The target is a bacterial acylphosphatase, with this sequence: MLALRFTIQGRVQGVGFRYFVLHHARQLGVKGFVKNLPDGSVLVEAVGNEESVYSLMDLCRQGPPRARITGFLVNDALYTDYEDFIIK

We start from a minibinder with this sequence: SALEILLRYAKKHKKEFREALKEAIEAAEKGEPKPVLVSVNVKEGEVSESGSVGGIKFIIDPYSKDEKRKLIFVIKPESKEDLEFAKRLLKELQ

Modelled complex:
Amino acid sequence: MLALRFTIQGRVQGVGFRYFVLHHARQLGVKGFVKNLPDGSVLVEAVGNEESVYSLMDLCRQGPPRARITGFLVNDALYTDYEDFIIK
Amino acid sequence: SALEILLRYAKKHKKEFREALKEAIEAAEKGEPKPVLVSVNVKEGEVSESGSVGGIKFIIDPYSKDEKRKLIFVIKPESKEDLEFAKRLLKELQ
């Protein structure tokens, strides 16, 4: 099990980023959340097996077609027992 | 072997691996090691299992399958030995 937090910076809000993350997280069986932050970035917290979390990270580094990513920060996260993946 | 697989794909994707290695080395030297990823396409049957060498692991992407299978290299040197291996590999890719 792995728990990571991604902060995605750039033109990443209003481009379908949260729905992109939700779709792929559910396909991979990753739990957690995605939310827009006030500074214009997108925050993802992902909990799951290592292969799935790293695959979601790879997808987030690419983003949806209209996104322009200029920064990508990765931090450890606490193991929270999420039941689903949600948009906050 | 894991080393042979790593060298094969790192030499084939030099730019991506050099950039990822530099980023991962810098993060580790600042005391905040973090995973940096390189994803590559693989031919059917060419790599069947994950592996690890020198703070670099590779996994078969569970999201990918069939003709679009991907191998994800996770570069996260943490120990002194991992850093030395990463720096050596970076030199080999010039």
């Amino acid at each position: 099990m792995l728990a990571l937090r991604f902060t995605i910076q750039g033109r990443v809000q209003g481009v379908g980023f949260r729905y992109f993350v939700l779709h792929h997280a559910r396909q991979l069986g990753v739990k957690g959340f995605v939310k827009n932050l006030p500074d214009g970035s997108v925050l993802v917290e992902a909990v799951g097996n290592e292969e799935s979390v790293y695959s979601l990270m790879d997808l987030c580094r690419q983003g949806p077609p209209r996104a322009r990513i200029t920064g990508f920060l990765v931090n450890d996260a606490l193991y929270t027992d999420y039941e689903d993946f949600i948009i906050k | 072997s894991a080393l042979e697989i790593l060298l094969r794909y790192a030499k084939k994707h030099k730019k991506e691996f050099r950039e990822a290695l530099k980023e991962a080395i810098e993060a580790a030297e600042k005391g905040e090691p973090k995973p940096v990823l390189v994803s590559v396409n693989v031919k059917e049957g060419e790599v069947s299992e994950s592996g690890s060498v020198g703070g670099i692991k590779f996994i078969i992407d569970p999201y990918s399958k069939d003709e679009k299978r991907k191998l994800i290299f996770v570069i996260k040197p943490e120990s002194k030995e991992d850093l030395e291996f990463a720096k050596r590999l970076l030199k080999e890719l010039q």

The site lies mostly on the target's helices, taking in H24, Q27 and L28 and a stretch from E50 to Q62, along with V74 on a strand. The binder meets it with three strands and nearby loops. Its P35, L37, I59 and V74 gather around target Y54, its Y63 reaches toward target H24, Q27 and L28, and its K57 and K70 pair with target E50 and D58.

Every structure and binding effect we discuss is a computed estimate, untested by experiment. Substitutions are always in the binder, and each variant is built on and compared with the working design, meaning the best one so far.

## Variant 1: K34P and P35H

For this binder, K34P with P35H is predicted to hinder binding severely. In the starting design, loop residue P35 rests against target Y54, M57 and V74, while K34 only grazes target F72 and V74. The variant has no reliable pose, so we cannot read its new contacts. Shifting a proline by one position may reshape the loop, but we cannot separate the two substitutions. We keep the starting design.

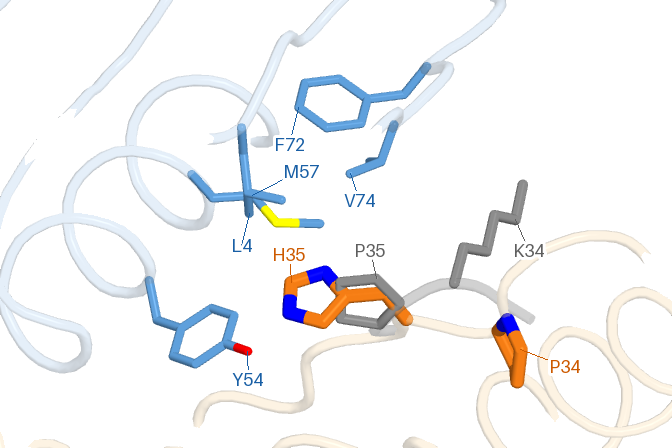
K34P and P35H are overlaid on the earlier pose near target Y54, M57, F72 and V74, with old side chains in gray, new ones in orange and target residues in blue. Here and below, any dashes link polar atoms that lie close in one sampled model; a bond that most other predictions lack is treated as absent in the text.

## Variant 2: K57D and V74E

The binder bearing K57D and V74E is predicted to engage the target far less tightly than the working design does. Binder K57 forms a salt bridge with target E50, and binder V74 lies against target Y54. No dependable pose emerges once they are replaced. Either change could be responsible: one sets an acid opposite an acid, and the other puts a charge into a hydrophobic contact.

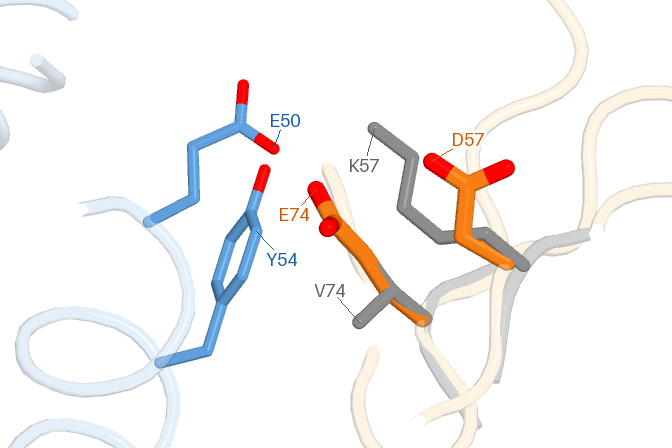
K57D and V74E are laid onto the earlier pose beside target E50 and Y54.

## Variant 3: I59F

I59F seems, in the prediction, to help binding a great deal. On the binder's third strand, phenylalanine touches the same partners as isoleucine, target E51 and Y54, while binder P35 loses touch with target M57. The partners alone do not explain the gain, but a broad ring plausibly covers the tyrosine and the glutamate's nonpolar stem more fully. We carry I59F forward.

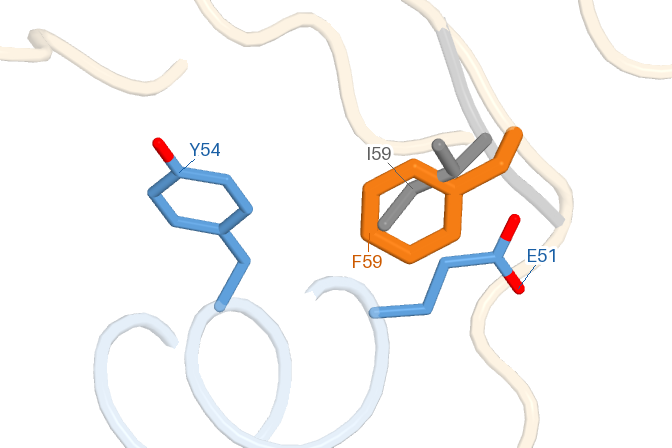
I59F is shown with target E51 and Y54.

## Variant 4: S39Q

With S39Q, the binder is expected to bind much less tightly. S39, on the first strand, hydrogen bonds to target D58. Glutamine merely leans on D58 and bonds to target Q62 instead. Meanwhile, binder L37 loses target R61 and binder P35 regains target M57. The exchange suggests that a short hydroxyl side chain suits the spacing to D58, and that a bond elsewhere does not compensate.

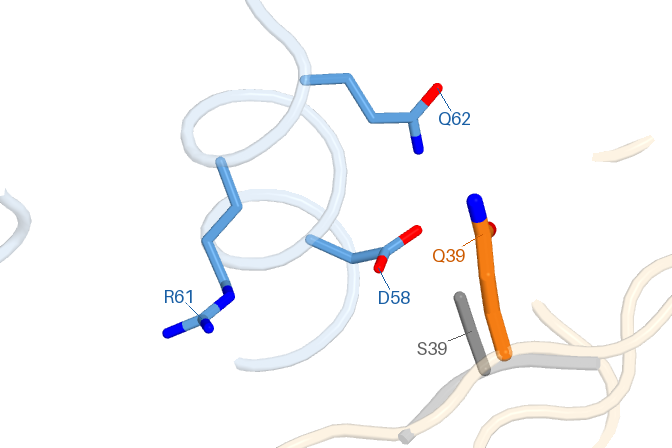
S39Q is shown with target D58, R61 and Q62.

## Variant 5: F59T

The binder with F59T is predicted to underperform the working design by a wide margin. The ring that covers target E51 and Y54 is gone, and the model cannot settle on a pose. Threonine suits a strand, but it is smaller and more polar than either phenylalanine or isoleucine, so it probably offers too little hydrophobic surface. We keep F59.

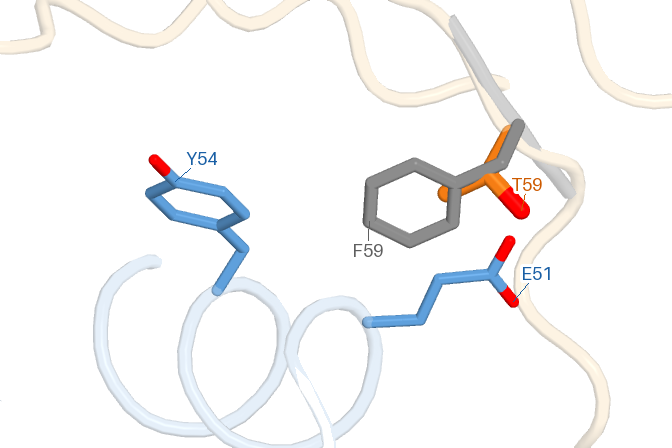
F59T is overlaid on the earlier pose next to target E51 and Y54.

## Variant 6: I72F

For this binder, I72F is predicted to be roughly binding-neutral. On the fourth strand, isoleucine touches target S55, and phenylalanine extends that reach to target Y54 and D58. Its neighbors adjust. Binder P35 picks up target L4, and binder Y63 trades its hydrogen bond to target H24 for one to S52, while binder L37 and P62 lose target R61 and S55, respectively. The gains and losses may simply cancel, and I72 stays.

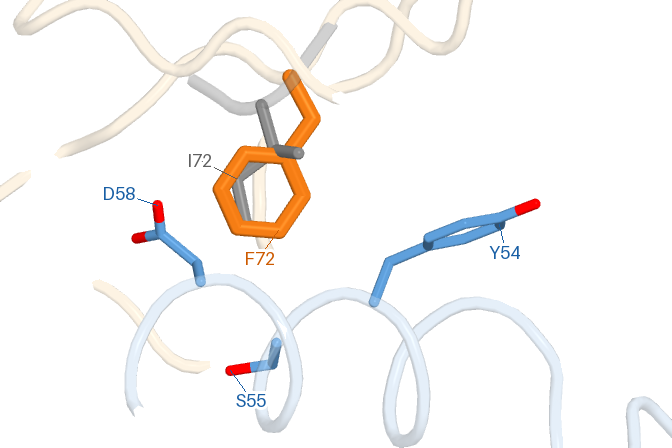
I72F is shown with target Y54, S55 and D58.

## Variant 7: L37Y

The binder bearing L37Y is modeled as engaging the target far less tightly than the working design does. Leucine, on the first strand, nestles against target M57, D58 and R61. With tyrosine, we get no trustworthy pose. A long, rigid ring may not fit the space that leucine fills between these helix side chains.

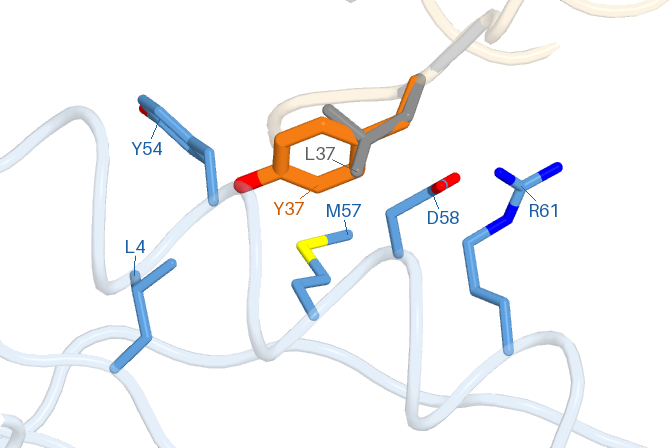
L37Y is laid onto the earlier pose among target Y54, M57, D58 and R61.

## Variant 8: D66P and D82E

D66P with D82E seems to matter little for predicted binding. Position 66 is in a loop and position 82 is in the third helix, and neither holds a lasting contact with the target before or after. Binder P62 slips away from target E51 and S55 at no evident cost. Neither substitution is kept.

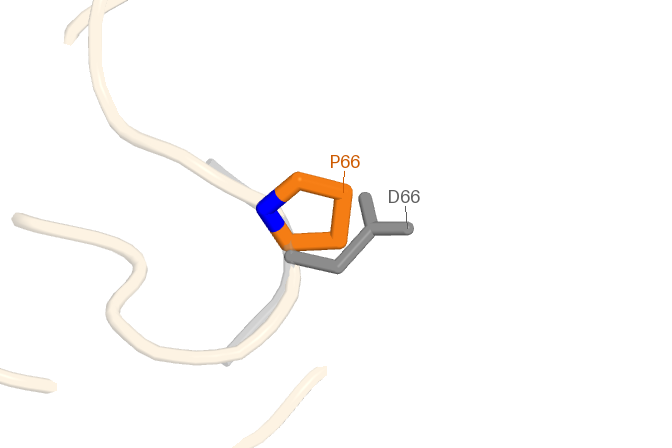
D66P is shown, with no target residue close enough to draw.

## Variant 9: Y63L and E78S

With Y63L and E78S, the binder is expected to bind more tightly. Loop residue Y63 hydrogen bonds to target H24 and also lies against Q27, L28 and L59. Leucine retains only Q27 and L28, but binder P62 now reaches target L28 and binder K34 settles against target V74. Position 78, also in a loop, stays clear of the target with either residue.

A smaller hydrophobic side chain may let the loop at 63 seat better, though we cannot assign the gain to either substitution alone. Both join I59F in the working design.

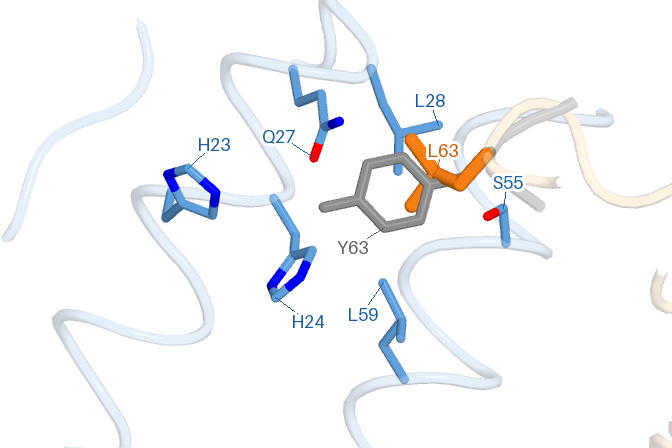
Y63L is shown with target H24, Q27, L28 and L59.

## Variant 10: S39K and V74W

The binder with S39K and V74W is predicted to fall far short of the working design. These replace the serine bonded to target D58 and the valine against target Y54, and no convincing pose remains. Lysine might seem a natural partner for aspartate, but like glutamine it may be too long here. Tryptophan could equally be crowding Y54.

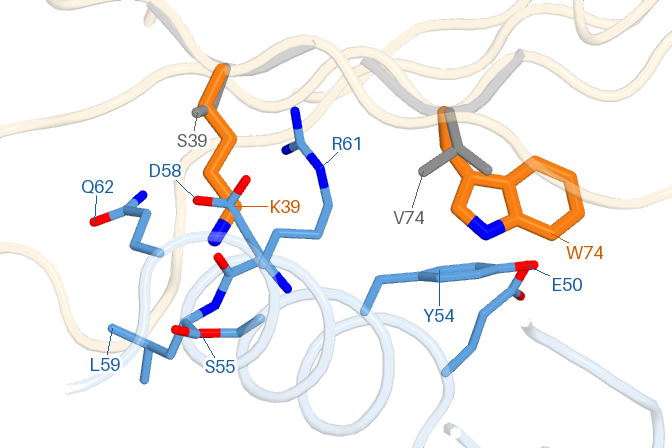
S39K and V74W are overlaid on the earlier pose near target Y54, D58 and Q62.

## Variant 11: D82E

For this binder, D82E alone is computed to be essentially binding-neutral. The helix position has no steady partner on the target with either acid. Lengthening the side chain while preserving its charge presumably changes little this far from the interface, and we keep D82.

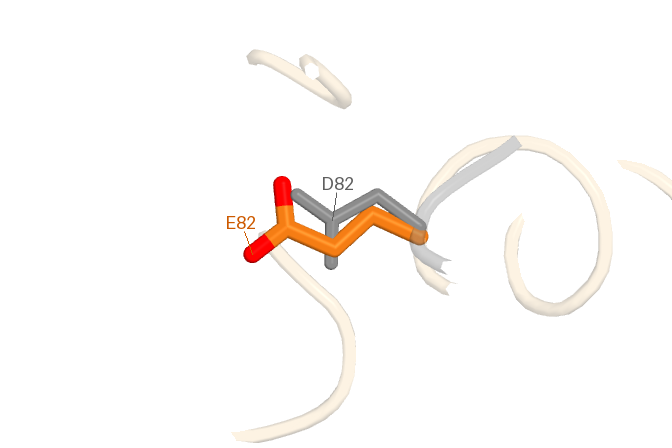
D82E is shown, with no target residue within drawing range.

## Variant 12: K57L and K70R

The binder bearing K57L and K70R is expected to engage the target much less tightly than the working design does. Both salt bridges, to target E50 and D58, disappear. The new leucine only brushes target Y54, and the arginine finds no stable partner despite its positive charge. The binder also shifts, parting its K34 from target V74 and its P62 from target E51. The lysines may help hold it in register, although their separate contributions are unknown.

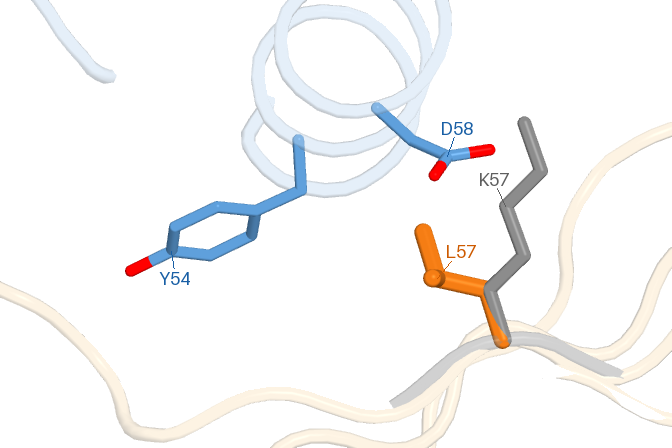
K57L is shown near target Y54 and D58, with the old binder laid onto the new pose.

## Variant 13: S48K and R69P

S48K with R69P seems to make little difference to computed binding. Both are loop positions without persistent target contacts, before or after. Binder P62 loses target E51, as it does in variant 8, which suggests that this contact is dispensable. The working design is unchanged.

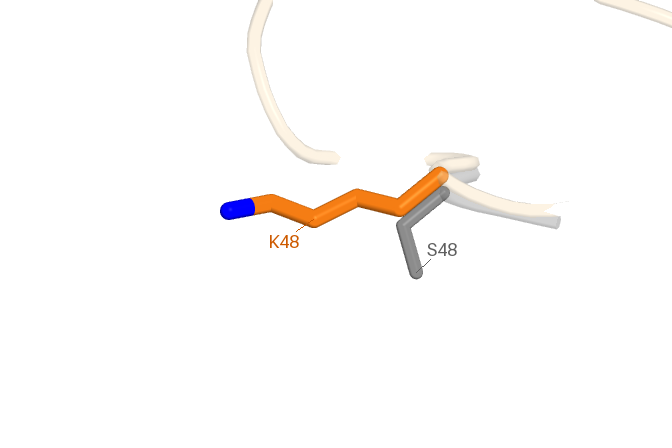
S48K is shown, with no target residue near enough to appear.

## Variant 14: P35W

With P35W, the binder is expected to bind less tightly. Proline touches target Y54 and V74. Tryptophan keeps those, adds target L4, M57 and N75, and hydrogen bonds to Y54, but binder K34 comes away from target V74. So a wider set of contacts need not make a better design. Proline's compact ring may hold this loop in a shape that is worth more than the added surface.

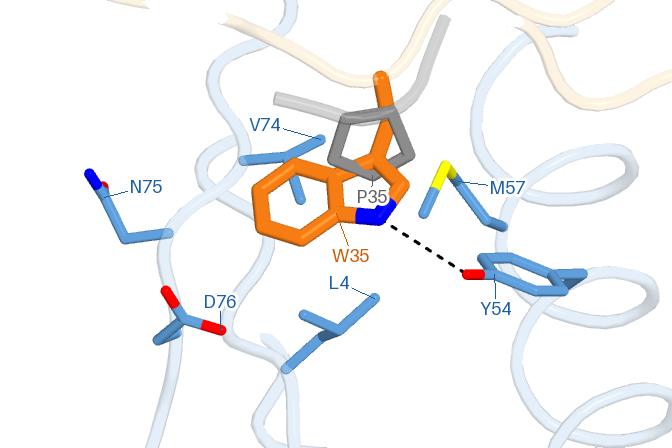
P35W is shown with target L4, Y54, M57, V74 and N75.

## Variant 15: P35Y

The binder with P35Y is predicted to underperform the working design. Tyrosine adds target L4 and M57 to proline's contacts with Y54 and V74, and again binder K34 loses target V74. Two different aromatics now give the same result, which supports the idea that loop shape matters more here than reach.

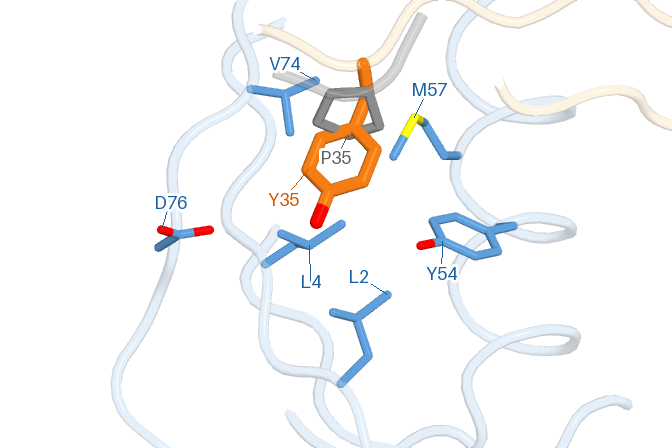
P35Y is shown with target L4, Y54, M57 and V74.

## Variant 16: P35A and L37V

For this binder, P35A with L37V is predicted to hinder binding strongly. Alanine keeps target Y54 but loses target V74, as does neighboring binder K34. Valine keeps target M57 and D58 but no longer reaches R61. Shrinking both side chains probably leaves this patch underfilled, and removing proline may loosen the loop. We cannot apportion the loss between them.

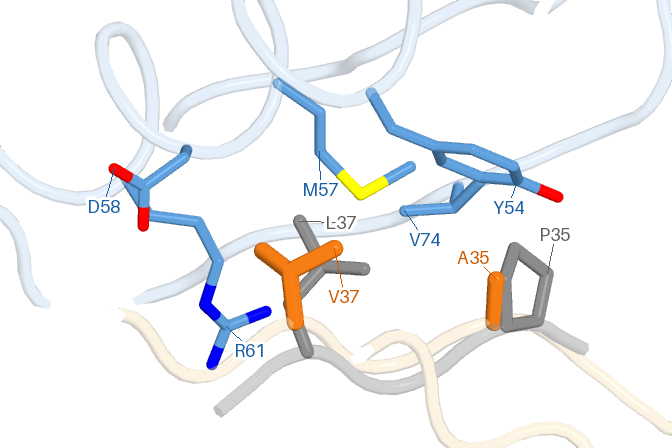
P35A and L37V are shown with target Y54, M57, D58, R61 and V74.

## Variant 17: L63G and I72V

The binder bearing L63G and I72V is predicted to engage the target far less tightly than the working design does. L63 lies against target Q27 and L28, and I72 against target S55; the variant yields no secure pose. Glycine removes a side chain and makes the loop more flexible, while valine trims a methyl group. The first is chemically more drastic, but neither is tested alone.

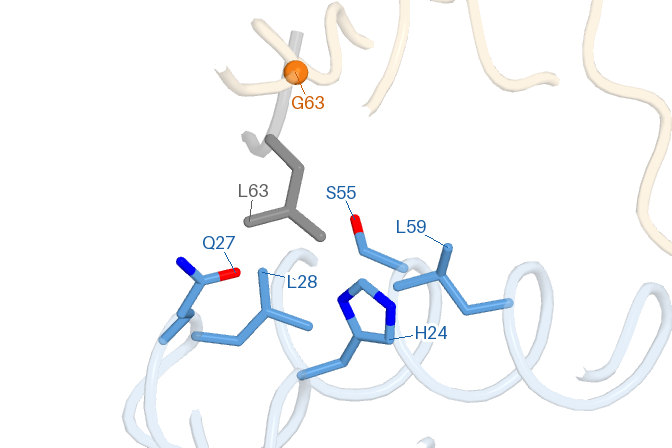
L63G is shown with target H24, Q27 and L28.

## Variant 18: F59R

F59R seems to hurt predicted binding badly. Phenylalanine's contacts with target E51 and Y54 give way to a pose too uncertain to interpret. Target E50 and E51 might appear to invite a positive charge. Taken with threonine, however, arginine suggests that this position needs a well-fitting hydrophobic surface.

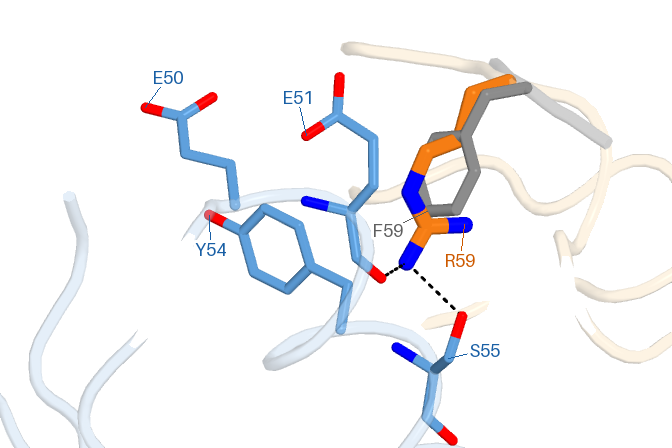
F59R is shown with target E50, E51, Y54 and S55.

## Variant 19: F59M and L63F

With F59M and L63F, the binder is expected to bind far less tightly. The original residues cover target E51 and Y54, and target Q27 and L28, respectively, and the variant cannot be placed reliably. Both replacements are hydrophobic, so shape probably matters too. Methionine may be too flexible, or phenylalanine may sit poorly in the loop, though tyrosine is accommodated there in earlier designs.

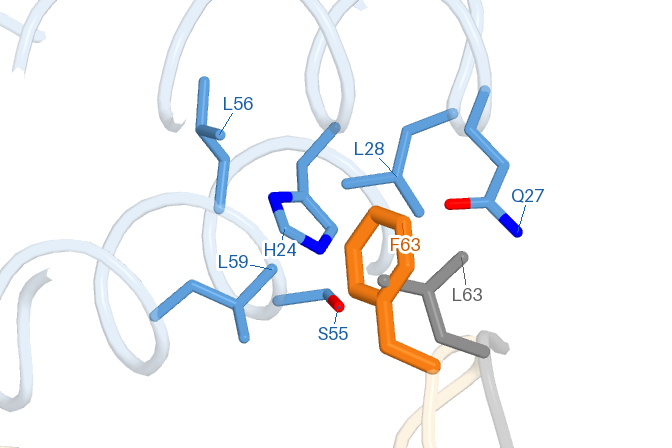
L63F is overlaid on the earlier pose beside target H24, Q27, L28 and L59.

## What this target wants

The best design overall is variant 9, carrying I59F, Y63L and E78S. It is predicted to bind far better than the starting design, with a confidently modeled interface. Here is its sequence: SALEILLRYAKKHKKEFREALKEAIEAAEKGEPKPVLVSVNVKEGEVSESGSVGGIKFFIDPLSKDEKRKLIFVIKPSSKEDLEFAKRLLKELQ

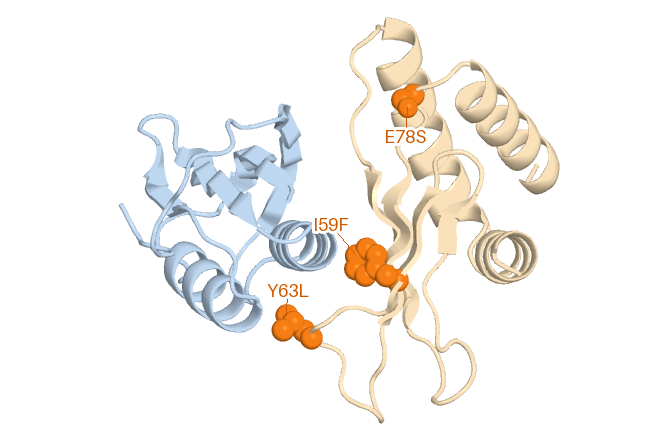
The whole final complex is shown with the target in pale blue, the binder in pale orange and the side chains that differ from the start as orange spheres.

The predictions favor a closely fitted hydrophobic patch around target Y54. Its clearest preference is phenylalanine at binder position 59, against target E51 and Y54. Beside it, they favor proline at 35, leucine at 37 against target M57, D58 and R61, and, on evidence from paired substitutions only, valine at 74. Binder position 72, over target S55, accepts isoleucine or phenylalanine. Leucine at 63 appears to suit target Q27 and L28, with the caveat that it arrives together with E78S.

Around that patch, the predictions favor keeping the polar partners: a short serine at binder position 39 for target D58, and lysines at 57 and 70 for target E50 and D58, though each lysine is only ever changed alongside another residue. Binder D61 hydrogen bonds to target S55 but lies near the like charge of target D58, and its value remains untested.

The predictions argue against polar or charged side chains at binder position 59, large aromatics at 35 and 37, longer side chains at 39, and shrinking interface residues in pairs. The substitutions tried at 48, 66, 69 and 82, away from the target, make little difference. On this surface, the models reward how well a side chain fits more than how many neighbors it touches.